# A nanobody against a HigA antitoxin

The surface this nanobody covers is built mostly from helices, with loops at its edges, and it mixes acidic side chains with aromatic and aliphatic ones. It belongs to a HigA family addiction module antitoxin from Nitrobacteraceae.

Target: MTKKLPPVHPGEILREEFLLPMNVSPYAVAAACGVPRTRIERLARQETPVTADTALRLAKYFGTTPNFWMNLQAQFDLEVAEDNSAEELKRIRPRKATFARPLTALIGARSK

Starting nanobody: EVQLVESGGGLVQAGGSLRLSCVASGIILEGHLIAWYRQPPGNERDWVATIIRGVPDYADSVKGRFTVSRDNAKNTLYLQMNSLEPEDTATYYCWDNRSKIWGQGTLVTVSS

Folding the sequences together gives this model.
């Protein structure tokens, strides 16, 4: 295999890690979440992205945070965009950073 | 056959740090949703953290203090625990969501 694996859509994660192992249909999830069944069906078929509204509902139903779903979507979008634009991105030359790293980097090291 | 083996538990003073390991066999850890749970003495197992495809999720009680990470070459999941508190005392378990397999657990005791 001479190229990297395709980006993983959040719908694949929903299907493979939640729906199938828990034996729960997209219809049942939609009913529990108070949304049209097609919203969950299309997501599971990887036809639509996870929206913030869907992320909140899936988080409540499955016991994740909403950010879990949004971060899966963001990672997918970045990977697809990178694959589509790799040569154009190589031509962009970084500007010297004008945003200085805040002293708060030491605050992060003191973590709560 | 899927096996998960946790290690790295021990006795630590409050404010201290520990790093737990979960070594997987029978699966390629990178492609699975893997979670850390903990069982405080006399209580049920509580969710701690999850990771899938580099996307982590954390329970509110550990956010900012615990970090989940993965070493694909060693097929190993890590839980870095900082700023430990006595209420973090528990047996910590690794869980593979697809196979529904638990590890044996590793005991963490945080003294005040």

All the structures and binding changes here are computed, not measured. Numbering runs sequentially along each chain, not by an antibody scheme. Substitutions are always in the nanobody, and each mutant is built from and compared with the working design, the best so far.

## G31T

G31 in CDR1 only brushes the target's E17. What does adding a side chain do?

Prediction: The mutant scores above the starting nanobody and becomes the working design. T31 lightly touches the target's L5 and E17, too little to explain the gain clearly.

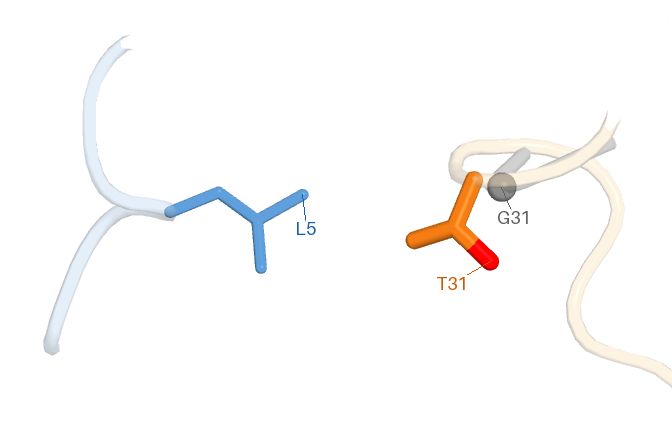
G31T near the target's L5, with the old side chain gray, the new one orange and the target blue. These views use one predicted model apiece and draw its polar contacts as dashes; only those that persist from model to model count as bonds in the text.

## D57E

D57 in CDR2 hydrogen-bonds to the backbone and side chain of the target's T65, and rests against both T65 and F68. Can the acid be one carbon longer?

Prediction: The modelled interface deteriorates sharply. The nanobody sits differently, and E57 keeps only the F68 contact. The charge is unchanged, so reach probably matters.

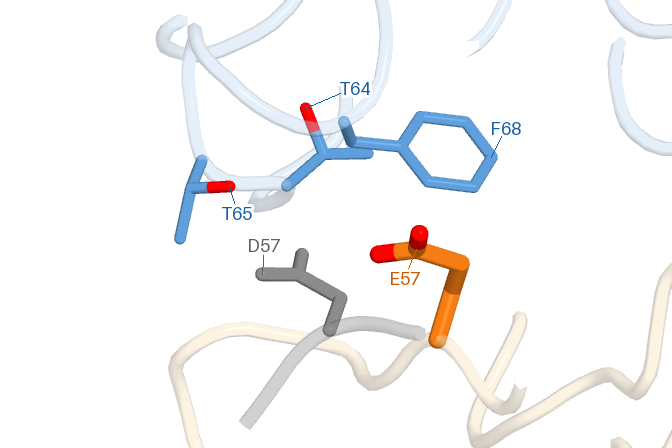
D57E with the target's T64, T65 and F68.

## N97M

N97 in CDR3 hydrogen-bonds to the backbone and side chain of the target's E17. How does methionine compare?

Prediction: It is expected to reduce affinity greatly, and no reliable pose emerges. Methionine's side chain cannot donate hydrogen bonds as the amide does, a likely cause.

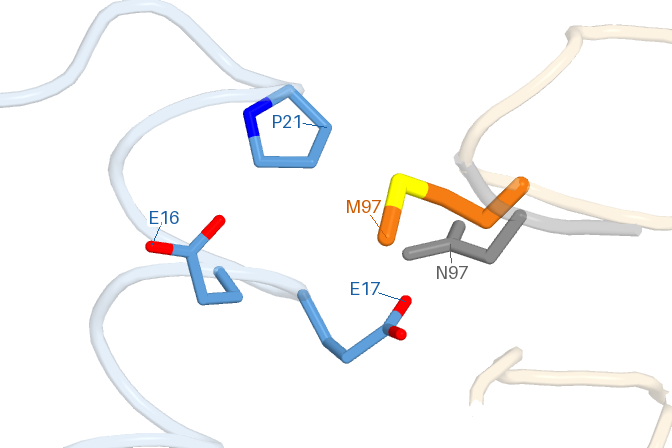
N97M laid onto the earlier pose, with the target's E16, E17 and P21.

## L33S

L33 in CDR1 lies against the target's E17 and F18, and its backbone hydrogen-bonds to E17. What happens with a small polar residue?

Prediction: This mutant scores far below the working design, its placement uncertain. Serine has the same backbone, so the missing hydrophobic bulk is the likelier problem.

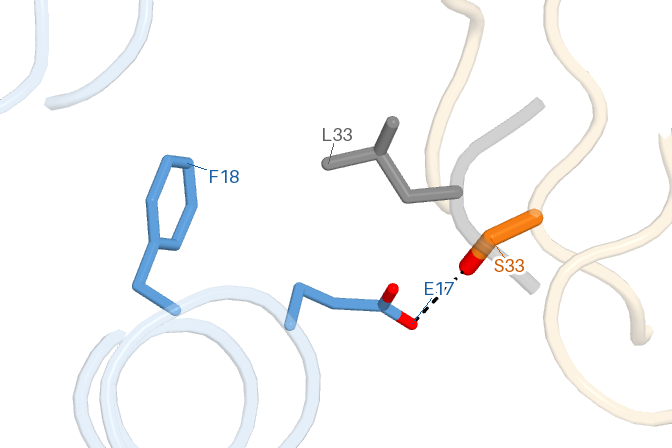
L33S with the target's E17 and F18.

## G54K+K100R

G54 in CDR2 grazes the target's Q75, while K100 in CDR3 rests on its P21. What follows from adding one positive charge and reshaping another?

Prediction: The pair is predicted to boost binding, and both substitutions are carried forward. K54 lies along Q75 and forms a salt bridge with the target's E79, while R100 only skims P21 and M22. The bridge may help, but neither substitution is tried alone.

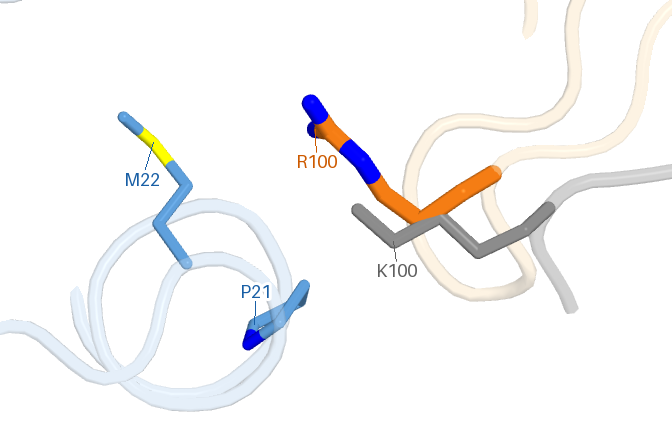
K100R with the target's P21 and M22.

## R53N+D57N

In the working design, R53 in CDR2 contacts the target's L5 and V8 and hydrogen-bonds to the P6 backbone. D57 holds T65. Can neutral amides replace both?

Prediction: The modelled interface deteriorates badly and the pose shifts. N53 makes only faint contact with the target's V8, Q75 and E79, and N57 keeps just F68. Either loss of hydrogen bonding could be responsible.

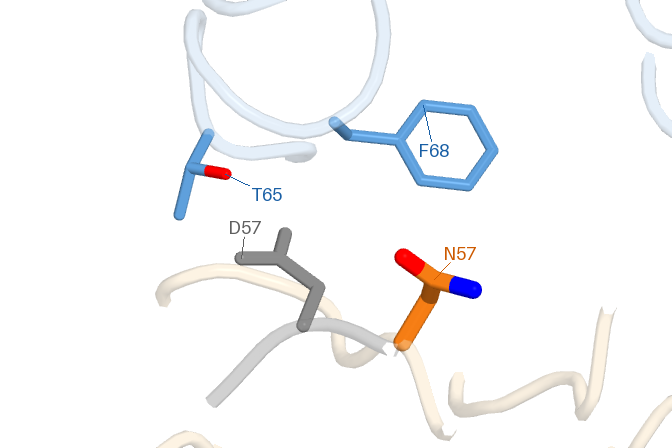
D57N with the target's T65 and F68.

## E30Y+D57A

E30 in CDR1 leans on the target's L5, and D57 bonds to T65. What if one acid becomes a ring and the other a methyl group?

Prediction: A large drop in affinity is expected, with no dependable pose. Alanine's side chain cannot bond to T65, which may suffice as an explanation, leaving the effect of Y30 unknown.

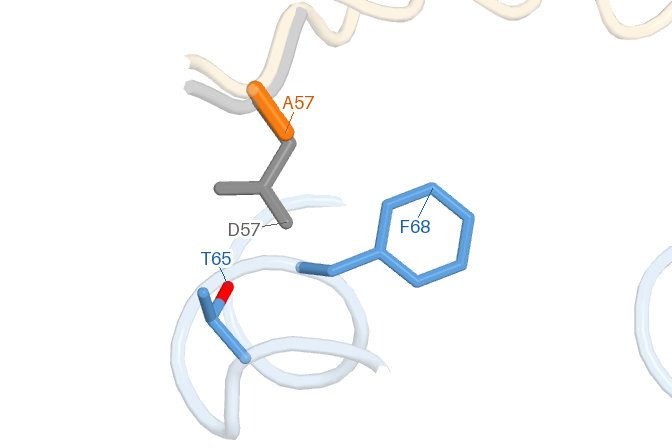
D57A with the target's T65 and F68.

## D57E+N97Q

D57 and N97 hydrogen-bond to the target's T65 and E17, respectively. Does lengthening both together preserve the fit?

Prediction: The mutant scores far below the working design and cannot be placed with confidence. D57E alone already causes a large drop, so this says little about Q97.

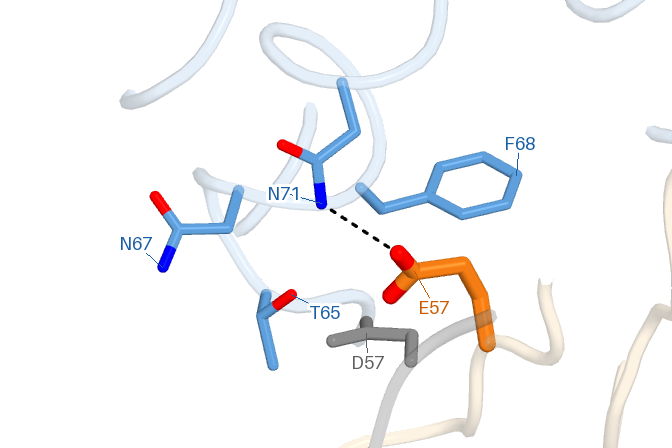
D57E with the target's T65, N67, F68 and N71.

## D57Y

D57 touches the target's F68 as well as bonding to T65. Would an aromatic ring suit that neighborhood?

Prediction: Tyrosine is predicted to diminish binding greatly. In an altered pose, Y57 meets F68 but loses T65. Contact with the ring apparently cannot replace the hydrogen bonds.

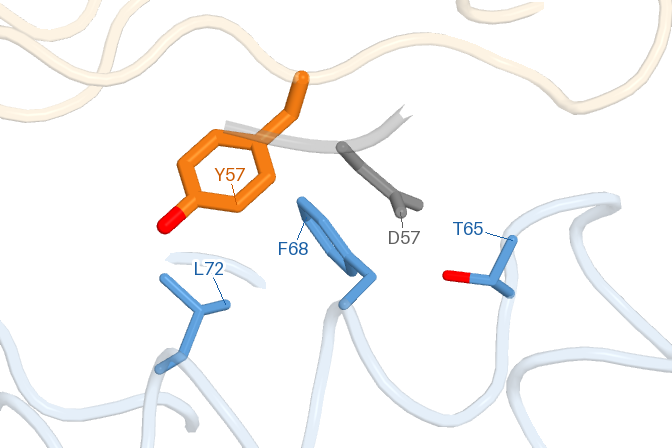
D57Y with the target's T65, F68 and L72.

## L33V+D57N

L33 covers the target's E17 and F18, and D57 engages T65 and F68. How do two conservative substitutions fare?

Prediction: The modelled interface deteriorates severely. V33 keeps E17 but loses F18, and N57 trades its contacts for a hydrogen bond to the target's N71. The nanobody's I52 gains the target's L72, while its K54 leaves Q75. Either substitution may be costly.

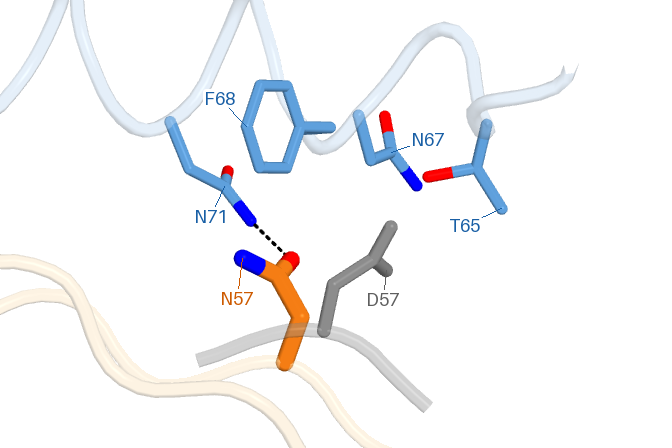
D57N with the target's T65, N67, F68 and N71.

## L33H

L33 offers a nonpolar surface to the target's E17 and F18. Can histidine do the same job?

Prediction: Affinity is expected to fall steeply, and the pose is uncertain. As with serine, a polar side chain seems a poor match beside F18.

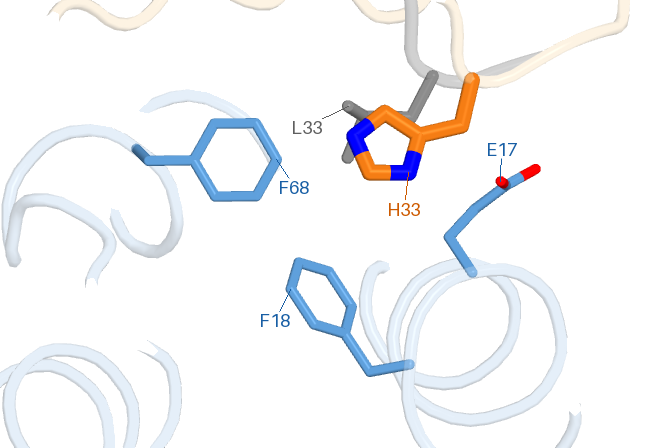
L33H with the target's E17, F18 and F68.

## R53G

R53 spans the target's L5 and V8 and bonds to the P6 backbone. What does removing its side chain do?

Prediction: The mutant scores far below the working design, with no trustworthy pose. Arginine's long side chain probably secures this target loop, though glycine may also loosen CDR2.

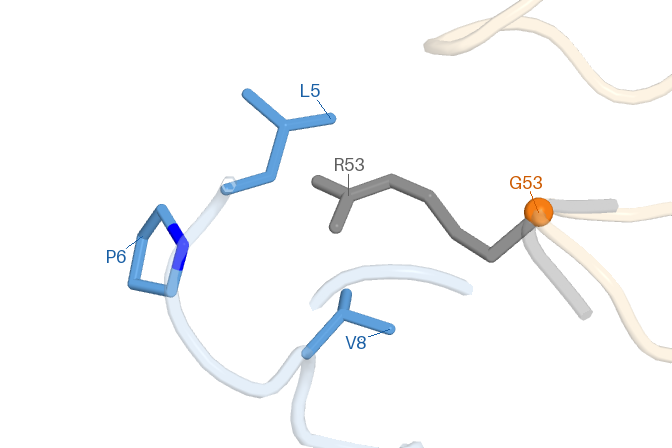
R53G laid onto the earlier pose, with the target's L5, P6 and V8.

## L33E+D57F

L33 meets the target's E17 and F18, while D57 meets T65 and F68. What if the hydrophobic and acidic roles are exchanged?

Prediction: The exchange is predicted to diminish binding drastically, and no convincing pose appears. E33 might repel E17, and the F57 ring cannot supply the bonds to T65, but the effects are not separable.

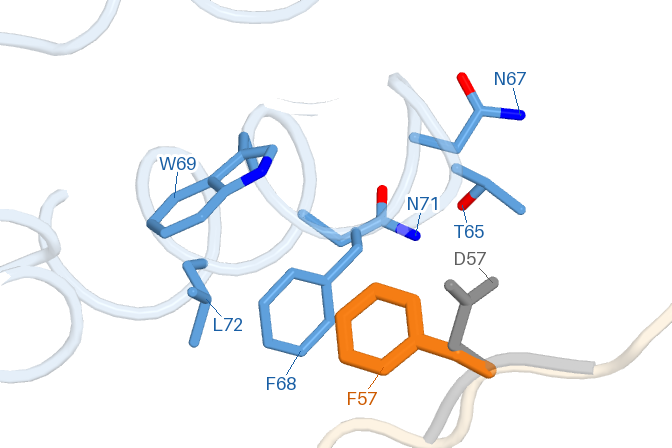
D57F laid onto the earlier pose, with the target's T65, F68 and neighboring residues.

## R98S

R98 in CDR3 lies against the target's E17 and forms a salt bridge with it. How does serine compare?

Prediction: Serine is expected to reduce affinity, though less severely than the preceding mutant. S98 hardly reaches E17, suggesting that arginine's length and charge contribute.

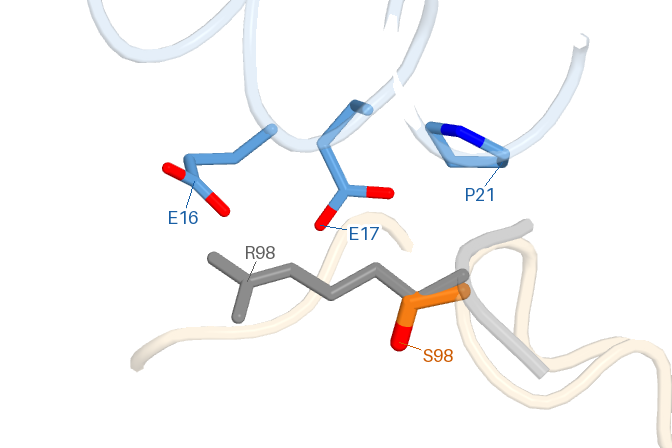
R98S with the target's E16, E17 and P21.

## E30D+Y58L

E30 rests on the target's L5, and Y58 in CDR2 grazes its T65. What comes of shrinking both?

Prediction: The mutant scores below the working design. D30 only brushes L5, L58 still grazes T65, and the nanobody's I52 gains contact with the target's E17. Looser contact with L5 is one possible cause, although the Y58 ring is also gone.

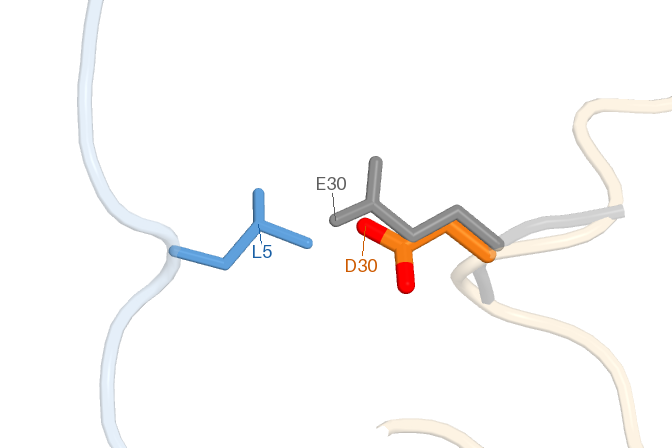
E30D with the target's L5.

## E30S+R98M

E30 contacts the target's L5, and R98 pairs with its E17. What happens when both lose their charge?

Prediction: The modelled interface deteriorates greatly. S30 has no lasting contact and M98 only skims the target's E16 and E17, although the nanobody's R100 gains a hydrogen bond to the P21 backbone. The losses at L5 and E17 may add up.

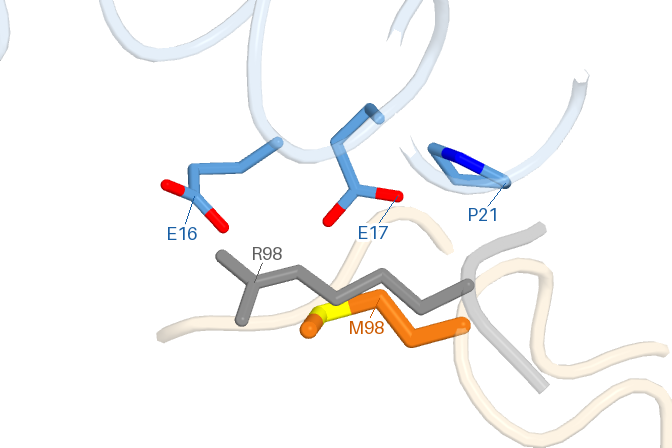
R98M with the target's E16, E17 and P21.

## T50S

T50 in CDR2 makes no consistent contact with the target. Does removing its methyl group matter?

Prediction: The substitution is expected to enhance affinity and is kept. S50 has no lasting contact either, but the nanobody's L33 now reaches the target's F68 and its R100 settles against P21. Its D96 also comes near the like-charged E17. The benefit is probably indirect, perhaps from extra room for neighboring side chains.

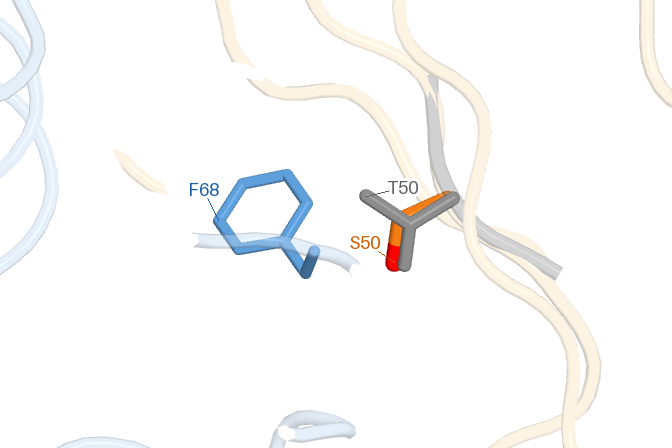
T50S with the target's F68.

## What this target wants

The best design is G31T+T50S+G54K+K100R. It scores far above the start, and its interface is predicted with confidence.

Final nanobody: EVQLVESGGGLVQAGGSLRLSCVASGIILETHLIAWYRQPPGNERDWVASIIRKVPDYADSVKGRFTVSRDNAKNTLYLQMNSLEPEDTATYYCWDNRSRIWGQGTLVTVSS

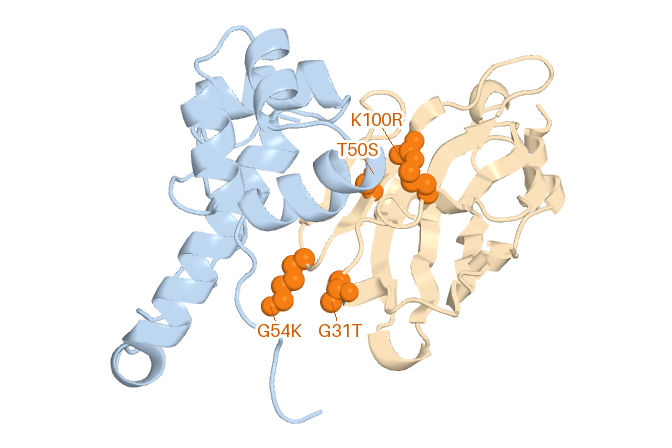
The final complex, with the target pale blue, the nanobody pale orange and the substituted side chains as orange spheres.

The predictions favor a hydrophobic center, with the nanobody's L33, I52 and V55 gathered around the target's F68 and L33 also covering F18. Around it they favor precisely placed polar groups: a short acid at nanobody position 57 for the target's T65, a long arginine at 53 for the L5 to V8 loop, and an amide at 97 and a positive charge at 98 for E17.

The predicted gains come from positions with light or no contact: threonine at 31, serine at 50, and lysine at 54 together with arginine at 100. The K54 salt bridge to E79 is not seen in the final model, so it is a doubtful anchor.

The predictions argue against polar residues at 33, a nonpolar residue at 97, and shortening or neutralizing R53 or R98. Shrinking E30 is suspect, but is never tried alone. Above all, they favor leaving D57 in place, since every mutant that replaces it scores far lower.